Editing a minibinder against a winged helix-turn-helix protein

The target was a winged helix-turn-helix domain-containing protein from Microbacterium.

Target sequence: MPRKSPTPALSGAAATAHRAIQNEARLGILHFLLRAGTATRADIAAGTGLTVSTALVALRDLEQAGYLTTNVEGDRAGRRVEYSIDRQRVTADLFDFMGWLLG

Starting binder: GKKKKKKFSKKEMKKYMKKFKKMLKKYRKKLKKKGGSDSVLEFSKEVLKILLEIFFDELGIDEDEVEEAEKLLDEDPEKFAEVMEELLSELLKQ

The two are predicted to dock like this:
Amino acid sequence: MPRKSPTPALSGAAATAHRAIQNEARLGILHFLLRAGTATRADIAAGTGLTVSTALVALRDLEQAGYLTTNVEGDRAGRRVEYSIDRQRVTADLFDFMGWLLG
Amino acid sequence: GKKKKKKFSKKEMKKYMKKFKKMLKKYRKKLKKKGGSDSVLEFSKEVLKILLEIFFDELGIDEDEVEEAEKLLDEDPEKFAEVMEELLSELLKQ
Repeated sequence: MPRKSPTPALSGAAATAHRAIQNEARLGILHFLLRAGTATRADIAAGTGLTVSTALVALRDLEQAGYLTTNVEGDRAGRRVEYSIDRQRVTADLFDFMGWLLG
Repeated sequence: GKKKKKKFSKKEMKKYMKKFKKMLKKYRKKLKKKGGSDSVLEFSKEVLKILLEIFFDELGIDEDEVEEAEKLLDEDPEKFAEVMEELLSELLKQ
């Protein structure tokens, strides 16, 4: 039985990328950081128009997906945390997603 | 600083340019199909903007050119894909 017609199930890196770009807050943060380079949560909220709490949640989601790097390793208490895009991870995952999407 | 990020290696950049070119061929094919899914084309457009921003920055192309390319994608996606395929083809010859 040929299976060439059905789209393969969305999984792995492609699924991670798909989830990341479905949310307007996360998408806005990605575009902002790609242009700003590096920024704090407050700068991100101001630049995207998100509330601080919405930006916090979206940043945690993107970080858990592996799409962000920070200037602080380990304990963040009392530190000025700056976020940047992990370009290699984002690029690889988006190509995987587009491979699934465009079939 | 503005851009202090780990850059793609020459090998990685070449790999991604080839992938991008293949992606654009598939995208153009979807654009020509009248019965194609509008959601697929809109999702594709969003992903293409992210990849374009990363690629042009890695190539050292300034923000004015990025904005022009994104405007072209919004206004004439067929022409965007054609121009981008040509650019990638020229870069891959080097």

All structures and binding changes here were computed, not measured in the lab.

1. The first edit, Leu51Tyr, replaced a leucine in the binder's second helix that rested against target Thr91, Leu94 and Phe95. Next to the starting design, this mutant was predicted to bind far worse. Tyrosine kept the latter two contacts and hydrogen-bonded to Phe95's backbone, but lost Thr91. Its hydroxyl may have been costly to fit into this greasy patch. The starting design remained the current lead.

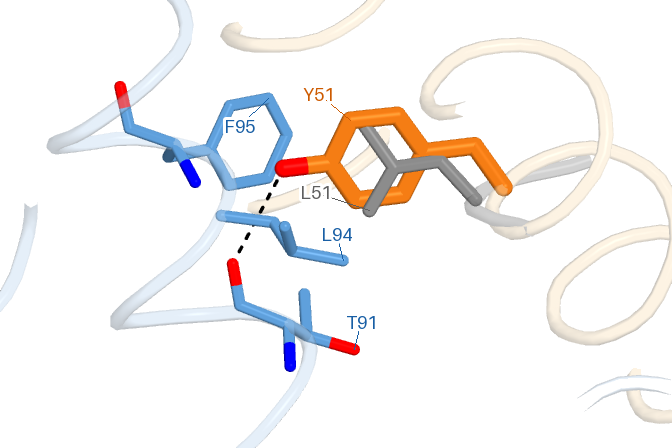
Leu51Tyr, with the old side chain in gray, the new one in orange, and target Thr91, Leu94 and Phe95 in blue. Throughout, dashed lines are the polar contacts of just the one model drawn; the text follows the consensus of the predictions, so the two can differ.

2. Leu24Val shortened a first-helix residue that had no lasting contact with the target. The mutant was expected to bind much as the current lead did, and was set aside. Valine did not engage the target either, which probably explains the indifference.

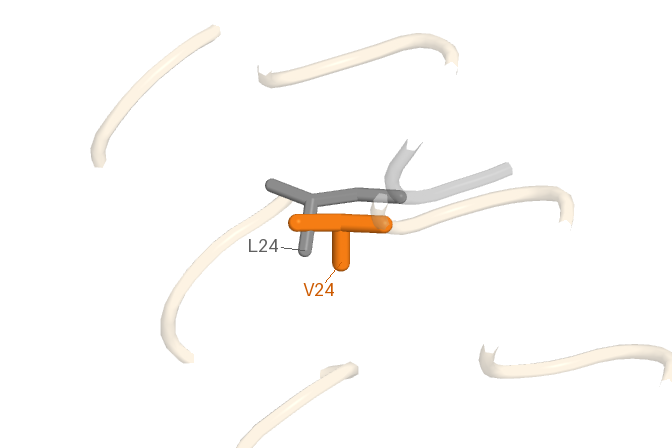
Leu24Val, with no target residue near enough to show.

3. Phe43Met removed a second-helix ring that touched target His18, Ile21, Gln22 and Phe97. The edit was predicted to strengthen the complex, and this mutant became the current lead. Methionine lay against target His18, Phe97 and Leu101, while binder Glu53 added packing against target His31. A flexible hydrophobic chain may have fitted here more easily than a rigid ring.

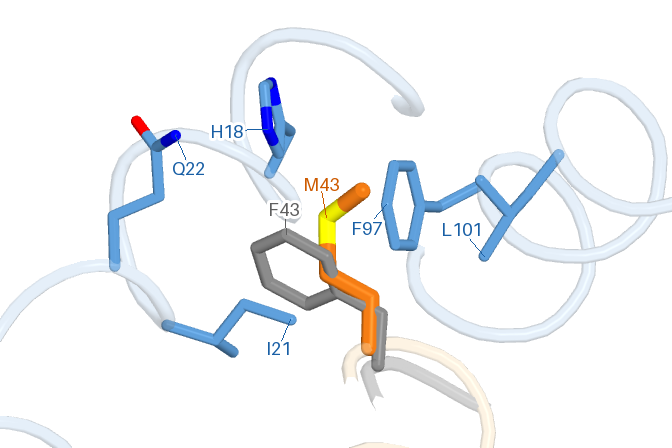
Phe43Met among target His18, Ile21, Gln22, Phe97 and Leu101.

4. Lys3Met changed a residue in the binder's opening loop with no regular target partner, and Lys49Gly a second-helix residue that grazed target His31. The mutant probably bound worse, going by the prediction, and was dropped. Neither new residue gained contacts, and binder Lys7 lost its hold on target Arg87 and Gln88. Glycine may have loosened the helix, but neither edit was tested alone.

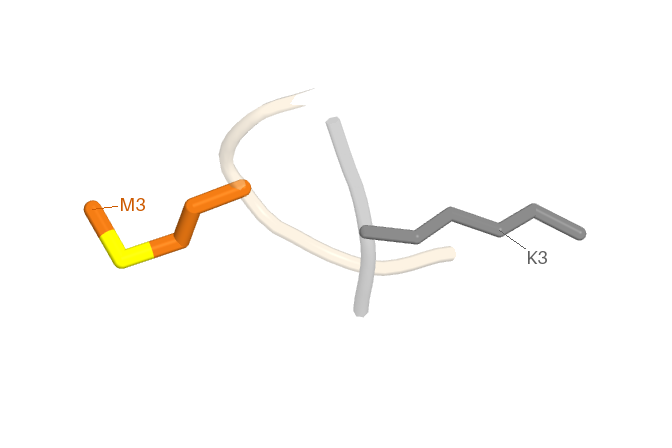
Lys3Met, with the old binder overlaid on the new pose and no target residue in range.

5. Met23Val altered a first-helix residue lying against target Phe95 and Met98. Compared with the current lead, the mutant was modelled to bind about equally well, and was not kept. Valine reached both partners, and binder Leu48 joined in at target Met98, suggesting that a shorter hydrophobic chain sufficed.

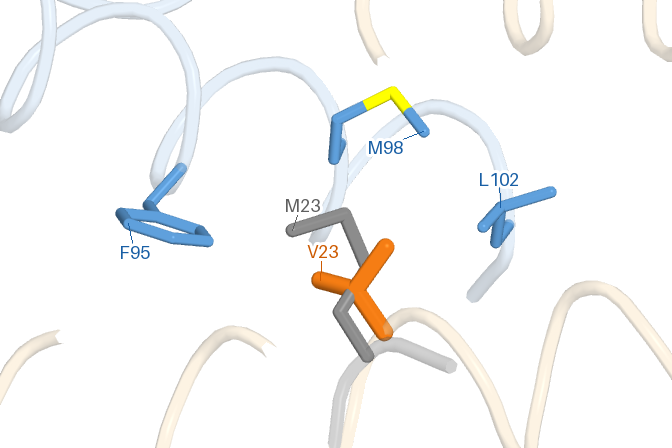
Met23Val beside target Phe95, Met98 and Leu102.

6. Glu67Phe replaced a third-helix glutamate that formed a salt bridge with target Arg35. The mutant was expected to hold on about as tightly as the current lead, which stayed. Phenylalanine found no lasting partner. The bridge may have been dispensable because binder Glu53 and Glu70 could also pair with that arginine.

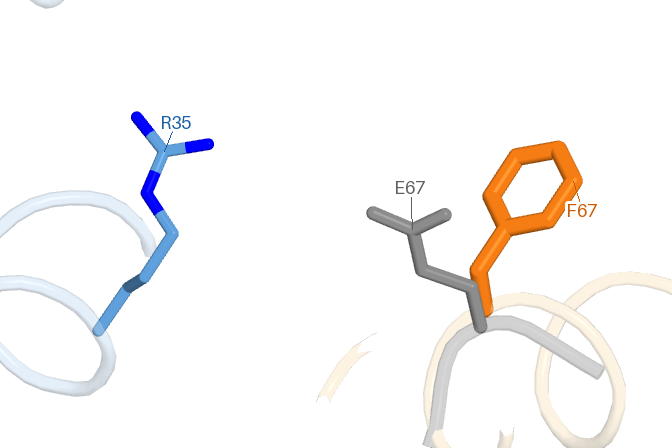
Glu67Phe with target Arg35.

7. Lys5Phe changed a loop residue with no stable target contact, and Glu46Arg reversed a second-helix charge that skimmed target Leu27 and His31. Together they were predicted to strengthen the complex, and both joined Phe43Met in the current lead. Phe5 settled against target Leu34, Gly37 and Arg87. Arg46 hydrogen-bonded to the backbone of target Ile21 and Gln22, lay along Ile21 and Leu27, and formed a salt bridge with Glu24. Arginine plausibly suited these oxygen-rich surroundings better than glutamate, though this mutant alone could not separate the edits.

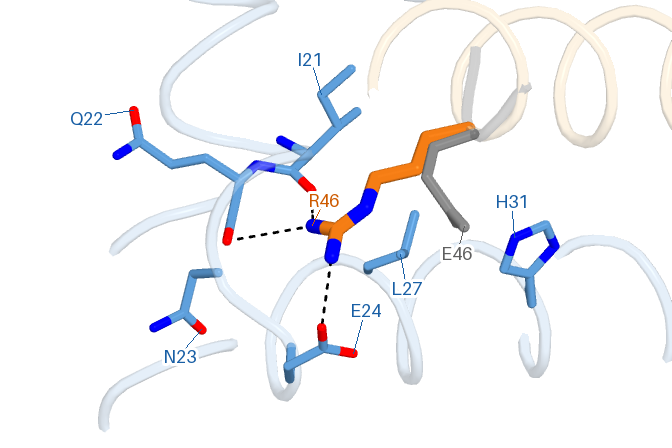
Glu46Arg with target Ile21, Gln22, Asn23, Glu24, Leu27 and His31.

8. Phe5Ser took away the new loop ring that touched target Leu34, Gly37 and Arg87. Predicted binding came out about equal, and the current lead kept Phe5. Serine lost those contacts, and binder Lys6 let go of the target, though other contacts formed. The ring thus looked dispensable, pointing to Arg46 as the likelier source of the previous gain.

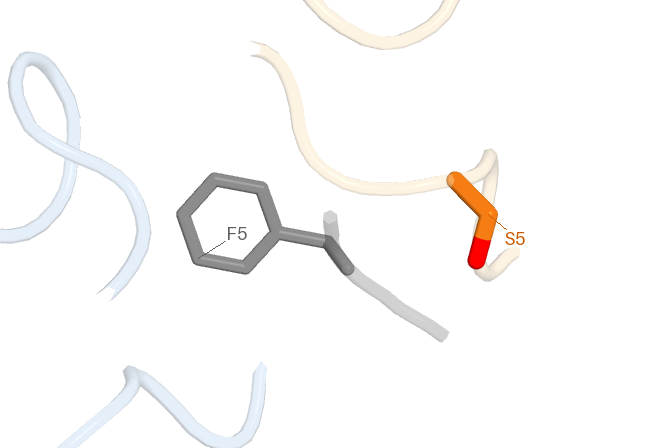
Phe5Ser, with the old binder superimposed on the new pose and no target residue close enough to draw.

9. Glu63Asp shortened a third-helix acid that only brushed target Arg35. Next to the current lead, the mutant was computed to bind about as well, and was passed over. Aspartate kept the same charge and marginal contact, so it presumably changed little.

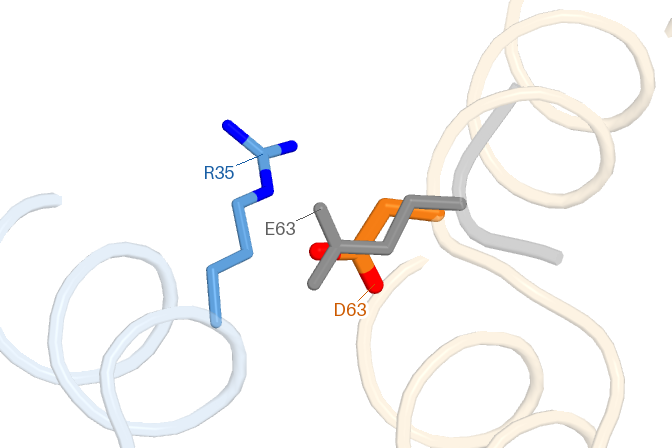
Glu63Asp near target Arg35.

10. Lys19Glu and Phe20Tyr changed first-helix neighbours that both leaned on target Phe95. The mutant was expected to match the current lead in binding, and neither edit was retained. Both new residues still touched that ring, suggesting room here for a reversed charge and an added hydroxyl.

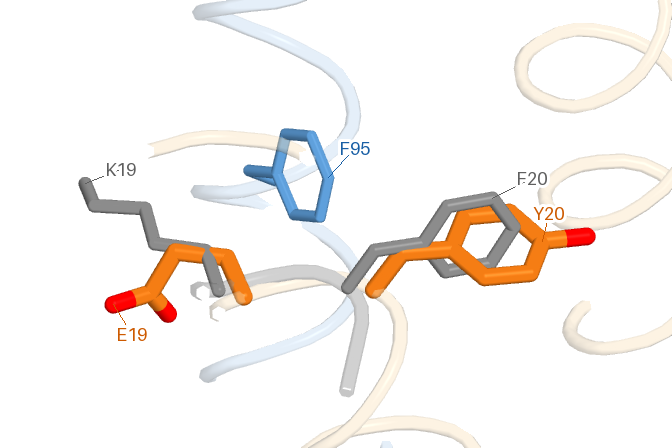
Lys19Glu and Phe20Tyr beside target Phe95.

11. Arg46Val replaced the second-helix arginine that engaged target Ile21, Gln22, Glu24 and Leu27. The edit was predicted to weaken the complex, so arginine stayed. Valine still touched Ile21 and Leu27 but could form neither the hydrogen bonds nor the salt bridge. The binder's opening loop also lost backbone hydrogen bonds to target Arg87 and Gln88. Hydrophobic contact alone apparently could not replace arginine's charged tip.

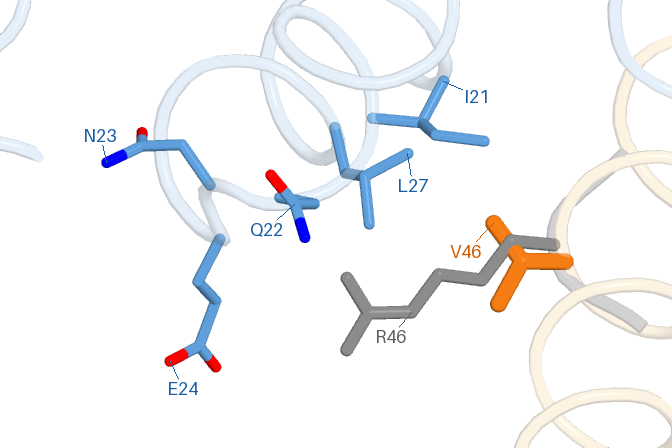
Arg46Val with target Ile21, Gln22, Asn23, Glu24 and Leu27.

12. Lys19Arg exchanged the first-helix lysine on target Phe95 for another positive residue. The mutant probably bound about equally, as modelled, and was not adopted. Arginine kept the contact and added a salt bridge to target Asp96. Such bridges often gain little when water competes for the charges, which may have applied here.

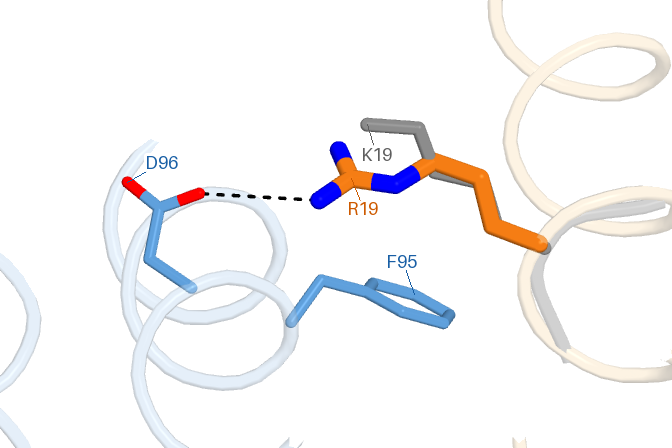
Lys19Arg with target Phe95 and Asp96.

13. Leu51Phe replaced the second-helix leucine against target Thr91, Leu94 and Phe95. Beside the current lead, the mutant was predicted to bind about as well, and leucine stayed. Like tyrosine earlier, phenylalanine touched Leu94 and Phe95 but lost Thr91. That implicated tyrosine's hydroxyl rather than its ring in the large setback, although the binder had since changed elsewhere.

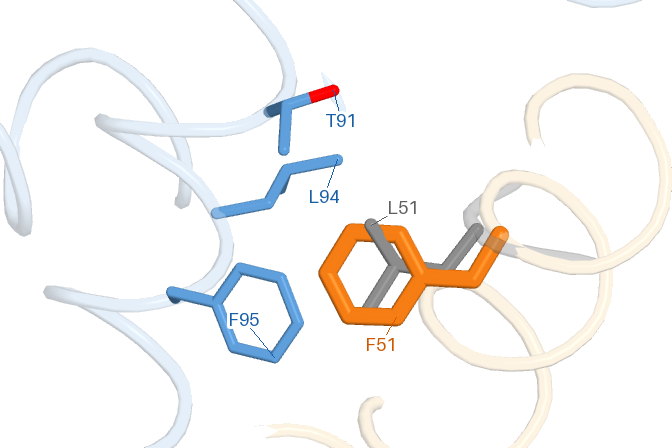
Leu51Phe with target Thr91, Leu94 and Phe95.

14. Lys19Ile changed the lysine on target Phe95, and Ser44Gly a second-helix serine at the fringe of target Met98, Leu101 and Leu102. The mutant was expected to bind much like the current lead, and was left behind. Isoleucine maintained the Phe95 contact, while glycine still grazed Met98 and Leu101. Position 19 seemed able to use quite different side chains for the same packing.

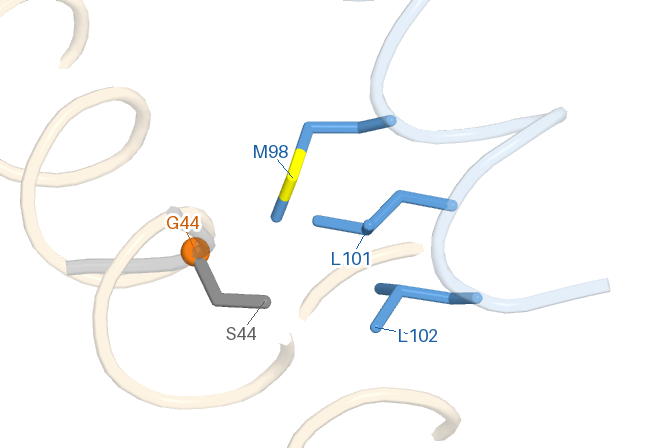
Ser44Gly near target Met98, Leu101 and Leu102.

15. Tyr16Ala trimmed a first-helix ring spanning target Thr91, Ala92 and Phe95, and Val40Ala a second-helix residue on target Leu101. The pair was predicted to leave binding essentially unchanged, and was not carried forward. Ala40 still reached Leu101, but Ala16 scarcely met Phe95. The contacts did not explain why losing so much packing was tolerated.

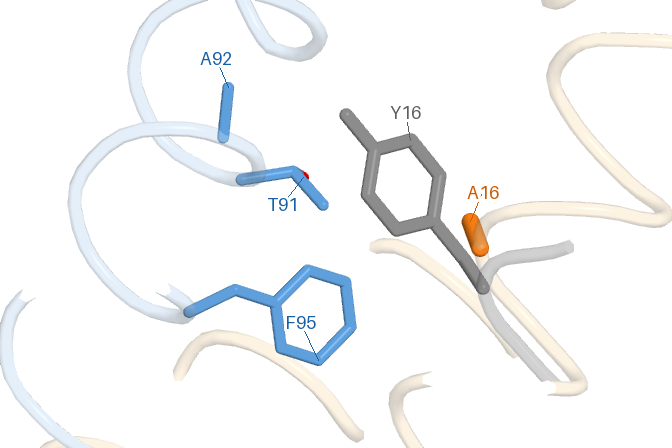
Tyr16Ala with target Thr91, Ala92 and Phe95.

16. Lys3Arg changed a loop lysine that now skimmed target Leu34 through Gly37, and Tyr27Phe a first-helix residue that brushed target Leu102. Computed binding was about equal, so the current lead stood. Arg3 only grazed target Gly37 and Thr38, and Phe27 stayed at the edge of Leu102. Both conservative swaps were probably too peripheral to matter.

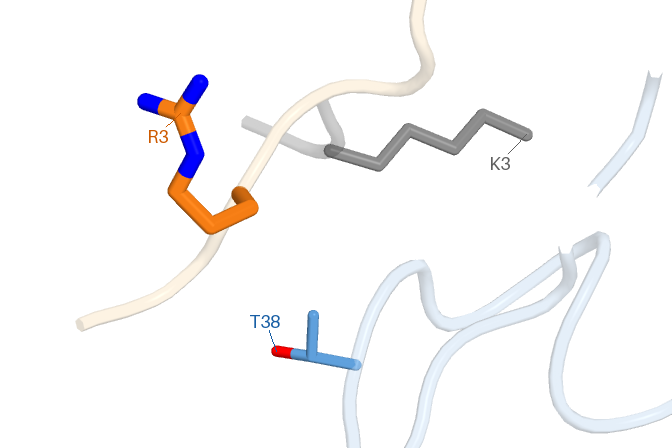
Lys3Arg near target Thr38, with the old binder overlaid on the new pose.

17. Tyr27Thr and Lys49Arg changed helix residues in glancing contact with target Leu102 and His31, respectively. Against the current lead, the mutant was predicted to bind about equally well, and was not kept. Thr27 stayed marginal, while Arg49 settled against His31. Binder Asp57 lost its salt bridge to target Arg87, so gains and losses may have cancelled.

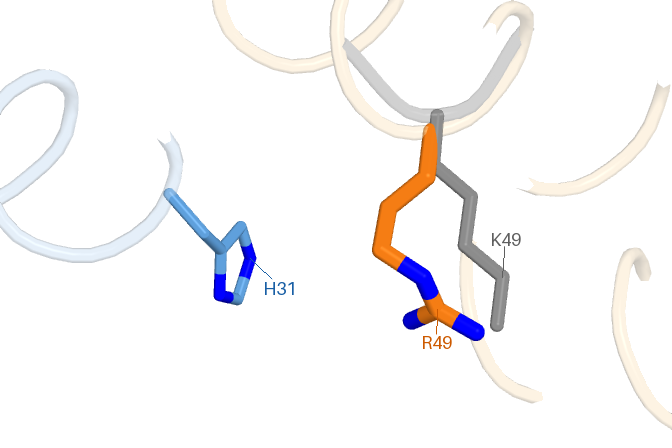
Lys49Arg beside target His31.

The best design by predicted binding was mutant 7, carrying Lys5Phe, Phe43Met and Glu46Arg.

Final binder: GKKKFKKFSKKEMKKYMKKFKKMLKKYRKKLKKKGGSDSVLEMSKRVLKILLEIFFDELGIDEDEVEEAEKLLDEDPEKFAEVMEELLSELLKQ

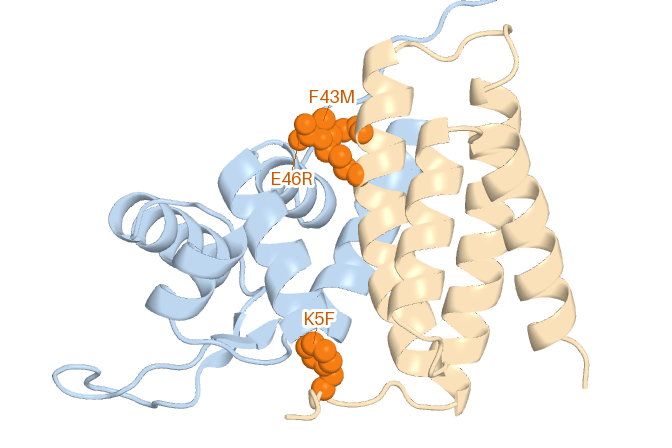
The final complex, with the target in pale blue, the binder in pale orange and side chains changed from the start as orange spheres.

For this target, the predictions favored a hydrophobic face on the binder's second helix. Val47, Ile50, Leu51 and Phe55 covered the patch around target Leu94, Phe95, Phe97 and Met98, though of these only position 51 was varied, and it accepted leucine or phenylalanine. Flexible methionine was preferred to phenylalanine at binder position 43. Position 46 favored arginine, probably because it reached both target Glu24 and the nearby backbone.

Around that core, binder acids paired with target Arg35 and Arg87, while the first helix tolerated varied edits, and extra contacts at positions 5 and 19 brought no clear predicted benefit. The predictions argued most strongly against tyrosine at binder position 51, and also against valine at 46 and the combination of Lys3Met with Lys49Gly.